Mutating an antibody Fv against a YceI family protein

Our target is a YceI family protein from Betaproteobacteria, possibly a single domain of it: MQLKTKATVLGARHFNDVVDGTKHDFTKIHVVMPVSTNSGAEVGFNTQTINFGTAAEFEKLKNLPFPVEAELDIELTTKGMVCHGFKHIGKAELKVAA

Our starting binder is an antibody Fv, with chains VH and VL: VH: EVQLVQSGAEVKKPGSSVKVSCKASGYSFRDGSISWVRQAPGQGLEWMGEIIIIFDHTYYAQKFQGRVTITADESTSTAYMELSSLRSEDTAVYYCARLVFDIMAFAYWGQGTLVTVSS VL: NFMLTQPHSVSESPGKTVTISCTRSSGSIEDYGVQWYQQRPGSAPTTVIYRDDERPSGVPDRFSGSIDSSSNSASLTISGLKTEDEADYYCQSSDSSQNVRVFGGGTKLTVL

Predicted starting complex, target first:
């Protein structure tokens, strides 16, 4: 399933190395997920770490003024959520959803 | 323990609507999605649509587009499926199923709701 | 608009091995993963395989899944067949370019 969503992104990390004979080459983004206040079961922030391409993609992110608001192209896959597109909108302020 | 408990069986006339509920418990309702899957008597499973709770985003199978509405109420941890303009061929057992994002599979199913459409 | 094709029925004796196929009509079967569900009469489906070859907790290791890229198909293999394995089996996959989930037509397994 694919969707576009606006989200607050707290930061990013990358890794490009061989561990135990396996190549790892990725960028991950730390995304604030929507929080419901209607249930009374959640407070604060809910976060997910989402794959955003290879380690090369980190160059697009490393100098952004995190936390940022971004429009994300997300695919829900059998391997979890994957981000295929990251459009920086602006600087974010962290607020608990109303 | 995770449970999906559906509303009871319904008998409907052609041209009417039905709304089936699916109450979730034993997990964070925002964790995953709820799909609706129906099974006509003696037939296979047919995917109708899905709501991704955390994004409040819905998807519908093209066959049901315009007749089905899927919603969720987070305050009661309940998903709903409404099917309008009922026909006799809509007679089926309607299941809700939770897709768990970690495994991306329908790991939990409701008990099913029989909807009978007869004149 | 893809389909998953399964045989209508299969049968085998207790203690033997059966394989149920699931062929995808378009798009690569490797790209979206395949789940397998078991449904006994009068009951809701339960998951026996997810992500091609992984078993949920509580599913016996005699259930296994595999992918064959060359035939664009998935397989559910049940070894050491027991009478309790008699059920309908459905494969399921997705297509995120079309935002759809699709079930196979189902396979009735009879254990004689």
């Amino acid at each position: 399933m694919q969707l576009k969503t606006k989200a607050t992104v707290l930061g990013a990390r990358h890794f490009n190395d061989v561990v135990d004979g396996t190549k790892h080459d990725f960028t991950k983004i730390h995304v604030v997920m929507p929080v419901s206040t209607n249930s009374g079961a959640e407070v604060g922030f809910n976060t997910q770490t989402i794959n955003f391409g290879t380690a090369a993609e980190f160059e697009k992110l490393k100098n952004l003024p995190f936390p940022v608001e971004a429009e994300l192209d997300i695919e829900l896959t059998t391997k979890g959520m994957v981000c295929h597109g990251f459009k920086h909108i602006g600087k974010a302020e962290l607020k608990v959803a109303a | 323990e995770v449970q999906l408990v559906q509303s009871g069986a319904e008998v409907k006339k052609p041209g009417s609507s039905v709304k089936v509920s699916c109450k979730a418990s034993g997990y964070s309702f925002r964790d995953g999605s709820i799909s609706w899957v129906r099974q006509a008597p003696g037939q296979g499973l047919e995917w109708m649509g899905e709501i991704i709770i955390i994004f409040d985003h819905t998807y519908y199978a093209q066959k049901f587009q315009g007749r089905v509405t899927i919603t969720a109420d987070e305050s009661t941890s309940t998903a709903y499926m409404e099917l309008s303009s009922l026909r006799s061929e809509d007679t089926a057992v309607y299941y809700c199923a939770r897709l768990v994002f970690d495994i991306m599979a329908f790991a939990y199913w409701g008990q099913g709701t029989l909807v009978t459409v007869s004149s | 608009n893809f389909m998953l094709t399964q045989p209508h029925s299969v049968s085998e004796s207790p203690g033997k091995t059966v394989t149920i196929s699931c062929t995808r009509s378009s798009g690569s079967i490797e790209d979206y993963g395949v789940q397998w569900y078991q449904q006994r009469p009068g009951s809701a489906p339960t998951t026996v395989i997810y992500r091609d070859d992984e078993r949920p907790s509580g599913v016996p290791d005699r259930f296994s899944g595999s992918i064959d890229s060359s035939s664009n198909s998935a397989s559910l293999t049940i070894s050491g067949l027991k009478t309790e394995d008699e059920a309908d089996y459905y494969c399921q996959s997705s297509d995120s370019s079309q935002n759809v989930r699709v079930f196979g037509g189902g396979t009735k397994l009879t254990v004689l």

Numbering runs sequentially along each chain, not by an antibody scheme. Binder residues carry VH or VL, and unprefixed residues belong to the target.

The site includes hydrophobic strand residues, among them M1, L3, M33, L76 and M81, and loop residues at P34 to S36, E42 and T78. Each step mutates the best design so far, which we call the reference. All the structures and binding effects come from computation, not from experiment.

Step 1. We begin in CDR-H2, with I to P at position 53 of VH. Predicted binding is improved, and the proline stays. Neither residue keeps in contact with the target, but nearby VH H57 gains a hydrogen bond to the backbone of K4. Proline restricts the backbone, so it may help by shaping the loop.

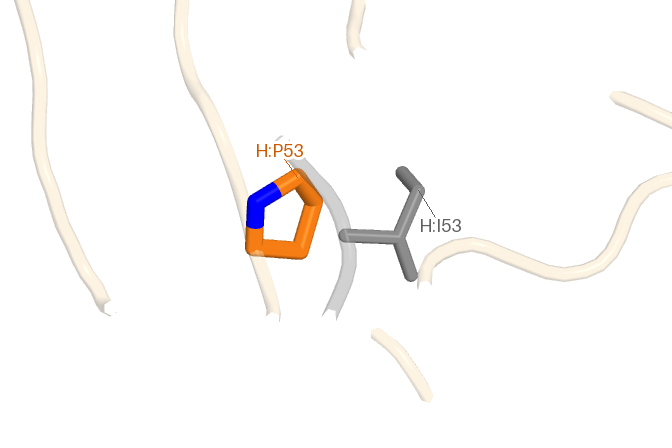
I to P at VH position 53, with the old side chain gray and the new one orange; target residues, blue in the close-ups, are too distant to appear here. Throughout, dashed lines are the polar contacts of just the one model drawn; only those that persist from model to model count as bonds in the text.

Step 2. Next comes E to V at position 50 of VH, also in CDR-H2. This variant falls far behind in the prediction and is dropped. The glutamate only grazes M1, and the valine variant cannot be placed reliably on the target, so contacts do not explain the loss.

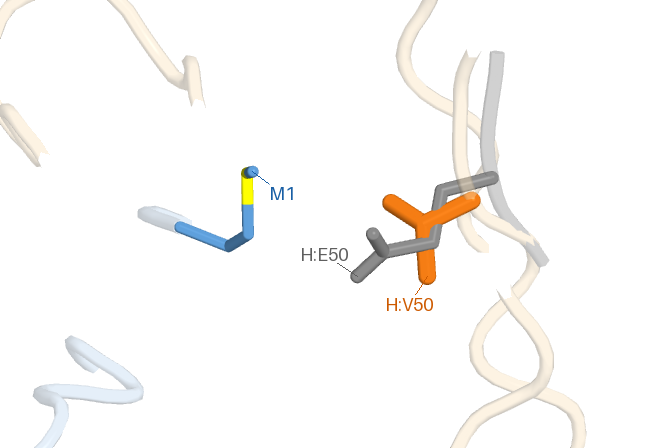
E to V at VH position 50, with target M1.

Step 3. In CDR-H1 we have R to F at position 30 of VH. The variant is predicted to bind more tightly and becomes the reference. Arginine's salt bridge with E42 gives way to a ring resting against M33, P34 and V35, while VH D31 gains contact with M33. Covering this nonpolar patch is plausibly worth more than a charge pair that competes with water.

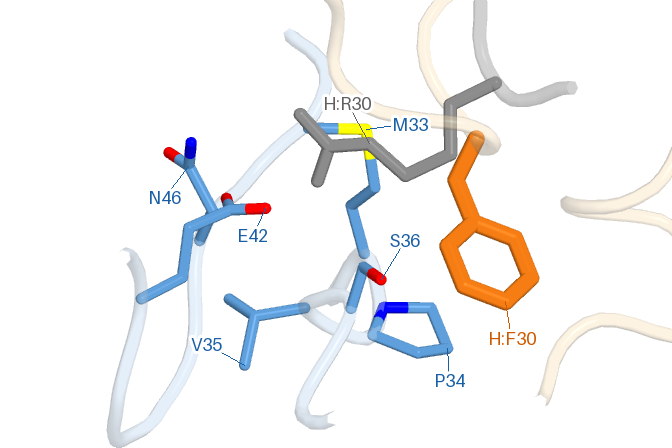
R to F at VH position 30, with target M33, P34, V35, S36, E42 and N46.

Step 4. Over in CDR-L2, the mutation is R to E at position 51 of VL. Predicted binding is reduced, so arginine stays. Glutamate lies against T78 and K79 but lacks arginine's hydrogen bond to the T78 backbone. An opposite charge near K79 apparently does not make up for losing that donor.

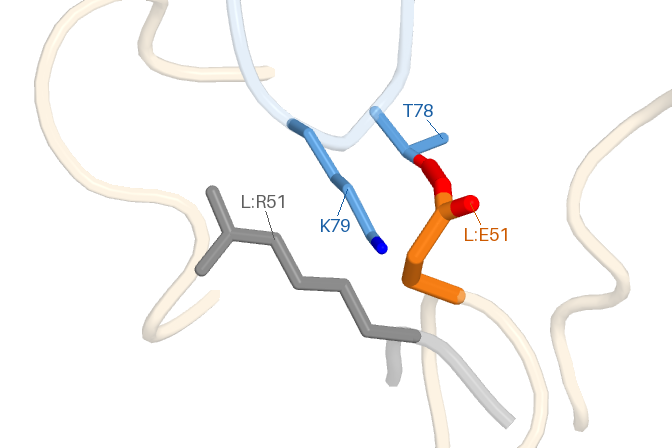
R to E at VL position 51, with target T78 and K79.

Step 5. Now take S to L at position 97 of VL, in CDR-L3. Predicted binding is essentially unchanged, and we keep serine. Either residue merely brushes Q2, so the extra hydrophobic bulk seems to find nothing to cover.

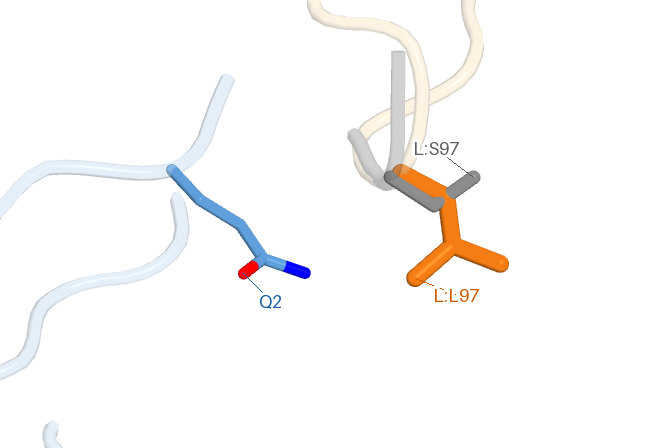
S to L at VL position 97, with target Q2.

Step 6. Back in CDR-H2, we have F to R at position 55 of VH. The variant is predicted to bind much more weakly and is set aside. Phenylalanine nestles among L3, T5, I74 and M81, whereas arginine keeps only L3 and T5. Elsewhere, VH F30 and VH D31 lose M33. A charged group is probably a poor match for such nonpolar surroundings.

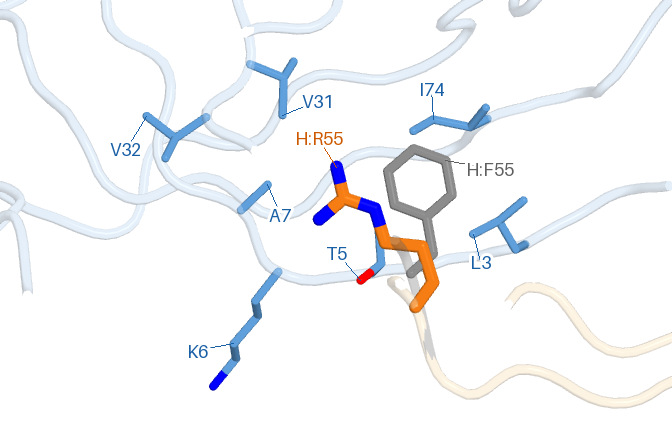
F to R at VH position 55, with target residues including L3, T5, V31 and I74.

Step 7. What about F to L at position 55 of VH? Predicted binding is greatly reduced, and phenylalanine remains. Leucine reaches L3 and L76 but gives up T5, I74 and M81, and VH F101 also loses M81. Being hydrophobic is apparently not enough here: the ring's size and shape seem to matter.

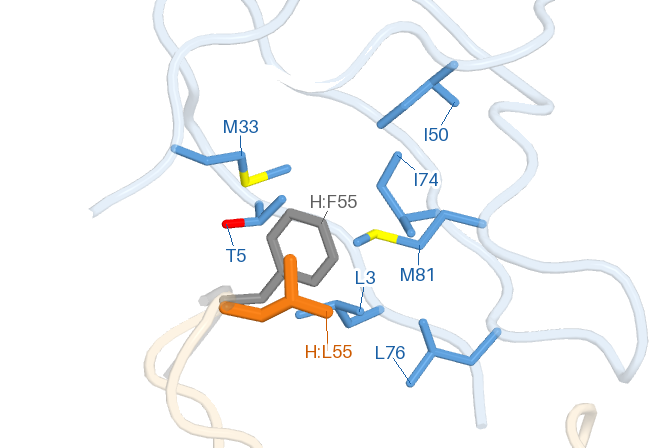
F to L at VH position 55, with target residues including L3, T5, I74, L76 and M81.

Step 8. In CDR-L3, consider N to Y at position 99 of VL. It comes out far behind in the prediction, so we keep asparagine. That residue sits against M1 and hydrogen bonds to the Q2 backbone. Tyrosine touches M1 and L76 without that bond, and VH W47 and VH Y59 both lose M1. The larger ring may disrupt the fit around the target's N-terminus.

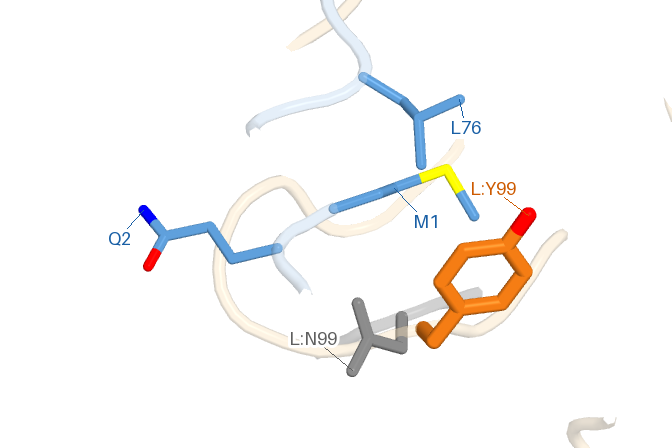
N to Y at VL position 99, with target M1, Q2 and L76.

Step 9. Four mutations arrive together. Across its three CDRs, VH takes S to N at position 28, F to M at position 55 and F to H at position 101, while VL takes N to M at position 99. Predicted binding is sharply reduced, and the set is discarded. No dependable complex emerges. Replacing the rings that meet M81 or the amide that bonds to Q2 could be costly, but we cannot single out a mutation.

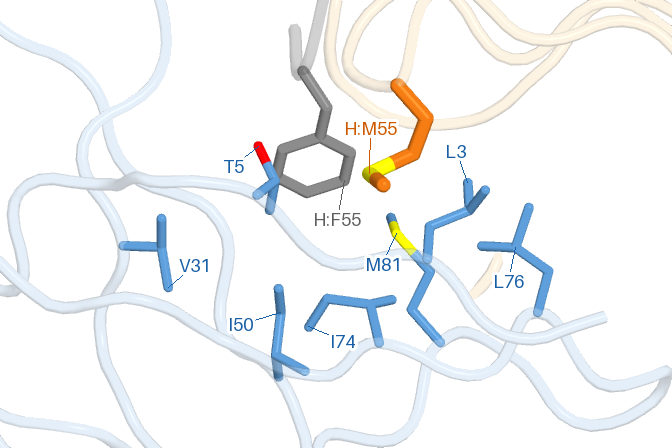
F to M at VH position 55, with target residues including L3, T5, I74 and M81.

Step 10. We turn to I to V at position 54 of VH, in CDR-H2. The prediction puts it about level with the reference, which stands. Valine keeps M33 and adds P34. Gains and losses elsewhere may cancel: VH F55 picks up M33, for example, as VH F30 and VH D31 let it go.

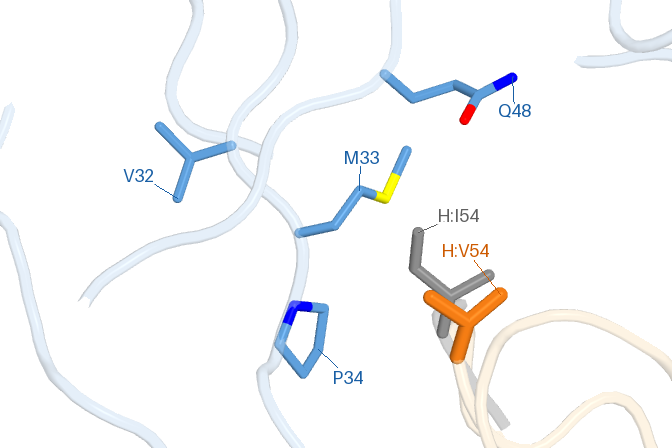
I to V at VH position 54, with target V32, M33, P34 and Q48.

Step 11. Here the mutation is R to Q at position 101 of VL, in CDR-L3. The variant is predicted to bind more weakly and is not kept. Both side chains rest on M1, so the local contact offers no clear reason. VH F30 and VH D31 lose M33, but that also happens in step 10 without a net penalty.

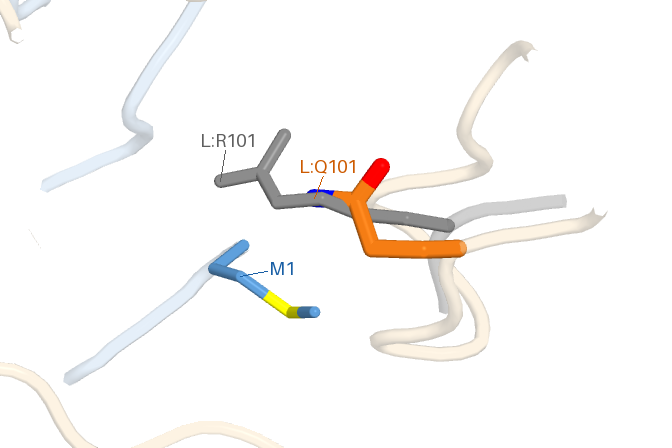
R to Q at VL position 101, with target M1.

Step 12. Now S to N at position 28 of VH, in CDR-H1, appears alone. It comes out ahead in the prediction and joins the reference. Where serine only skims E42, asparagine hydrogen bonds to it and to the backbone of P34 and S36, and lies against V35 and S36. VH D31, VH I54 and VH F101 also gain contact with Q48. The longer amide seems suited to this loop's backbone. Notice that the combined result in step 9 concealed a mutation that helps on its own.

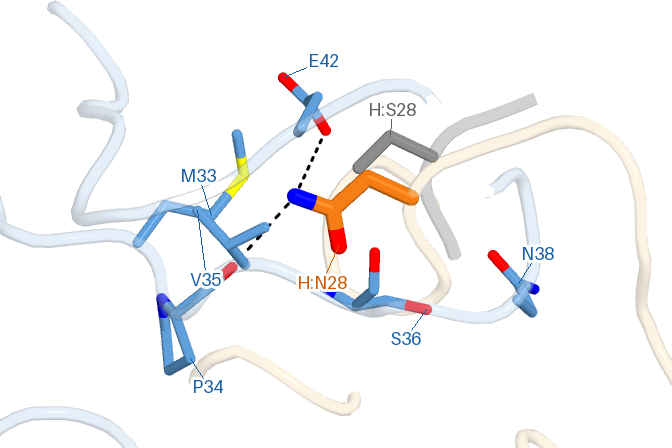
S to N at VH position 28, with target residues including P34, V35, S36 and E42.

Step 13. In CDR-L3 we have V to S at position 100 of VL. Predicted binding holds steady, and the reference does too. Both residues hardly reach M1, which may be why polarity matters little here.

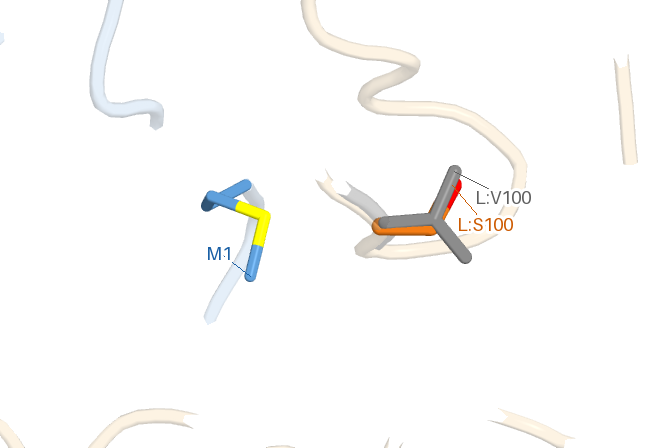
V to S at VL position 100, with target M1.

Step 14. This step combines, in CDR-H1 and CDR-H2 of VH, F to K at position 29, F to V at position 30, F to M at position 55 and H to I at position 57. The variant is predicted to bind far more weakly, and none of these is kept. Its placement is too uncertain for us to read new contacts. Removing rings that cover M33, P34 and L3 is a plausible cause, though the individual effects are unresolved.

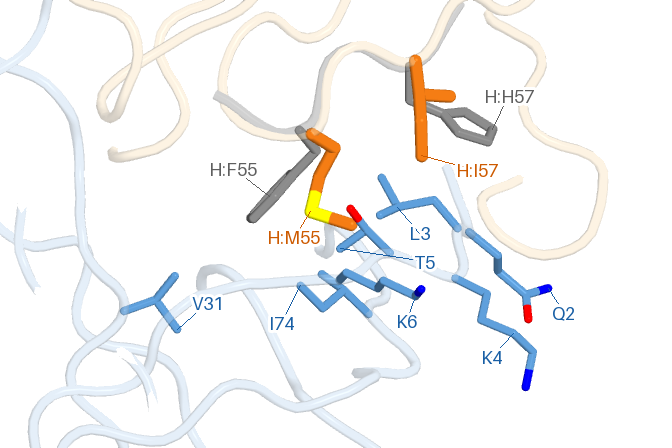
F to M at VH position 55 and H to I at VH position 57, overlaid on the earlier design's pose, with target residues including Q2, L3, T5 and I74.

Step 15. Here VH takes S to G at position 33, in CDR-H1. VL takes Y to D at position 32, in CDR-L1, plus S to L at position 94 and V to S at position 100, in CDR-L3. Predicted binding is improved, and all four carry forward. VL L94 reaches M1, T77 and T78, where serine had no lasting contact. VH position 33 stays out of contact, and the other two remain marginal. Elsewhere, VH F55 adds I50 and a backbone hydrogen bond to T5, VL R51 shifts from T78 to K79, and VH N28 loses its bond to E42. The leucine may fill spare room, but no variant tests it alone.

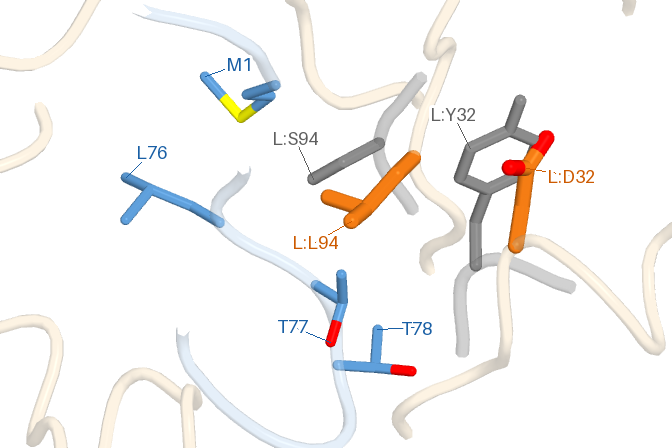
S to L at VL position 94 and Y to D at VL position 32, with target M1, L76, T77 and T78.

Step 16. Consider H to Y at position 57 of VH, in CDR-H2. Predicted binding is about the same, so histidine stays. Either ring leans on L3, and the larger one finds no new partner.

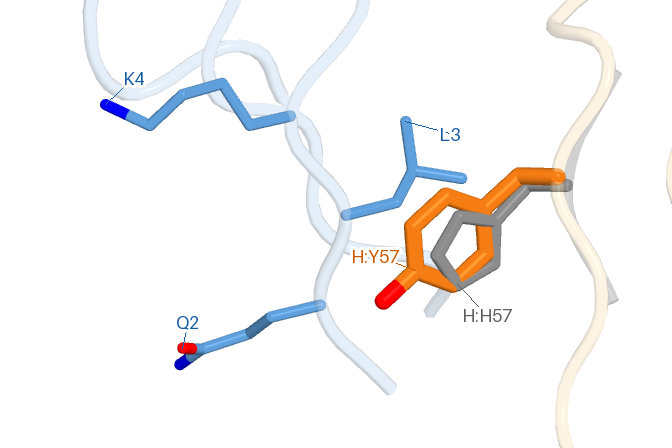
H to Y at VH position 57, with target Q2, L3 and K4.

Step 17. In CDR-L2 we have D to R at position 52 of VL. It comes out neither ahead nor behind in the prediction, and aspartate stays. Aspartate scarcely meets K79 and arginine makes no persistent contact, suggesting that this position is too peripheral for its charge to count.

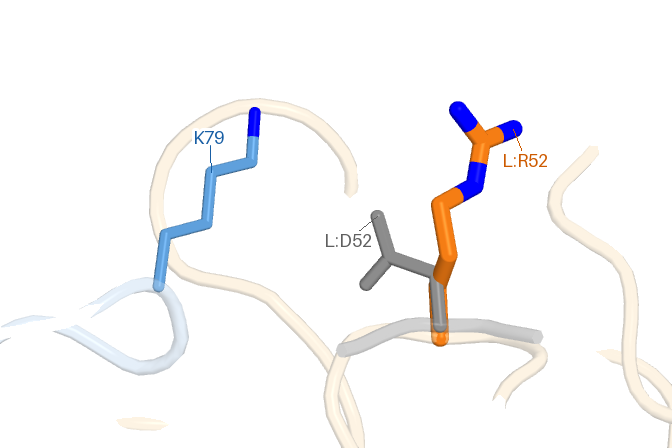
D to R at VL position 52, with target K79.

The best design overall comes from step 15 and is predicted to bind much more tightly than the start: VH: EVQLVQSGAEVKKPGSSVKVSCKASGYNFFDGGISWVRQAPGQGLEWMGEIIPIFDHTYYAQKFQGRVTITADESTSTAYMELSSLRSEDTAVYYCARLVFDIMAFAYWGQGTLVTVSS VL: NFMLTQPHSVSESPGKTVTISCTRSSGSIEDDGVQWYQQRPGSAPTTVIYRDDERPSGVPDRFSGSIDSSSNSASLTISGLKTEDEADYYCQSLDSSQNSRVFGGGTKLTVL

It carries VH N28, F30, G33 and P53, and VL D32, L94 and S100. Its interface is modelled with confidence.

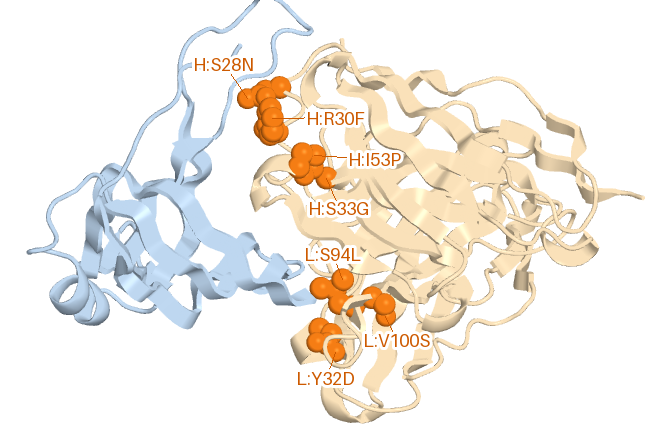
The whole final complex, with the target pale blue, the binder pale orange and the side chains that differ from the start as orange spheres.

So what does this target want? The predictions favor phenylalanine at VH position 55, against L3, T5, I50, I74 and M81. Along M33 to S36, they favor a nonpolar ring at VH position 30 and a hydrogen-bonding amide at VH position 28. Proline at VH position 53 appears to help indirectly.

Around M1 and Q2, they favor a compact amide at VL position 99 and arginine at VL position 101, with leucine at VL position 94 supported only as part of a group. Near T78 and K79, arginine is preferred to glutamate at VL position 51. VH W47, I52, Y59 and M104 add packing around M1 and L76, though no step tests them.

The substitutions tried at VH positions 54 and 57 and VL positions 52, 97 and 100 make little predicted difference on their own. What the predictions most strongly advise against is trading the VH F55 ring for a charged or smaller side chain, putting a bulky ring at VL position 99, or replacing VH E50 with valine, however little that glutamate seems to touch.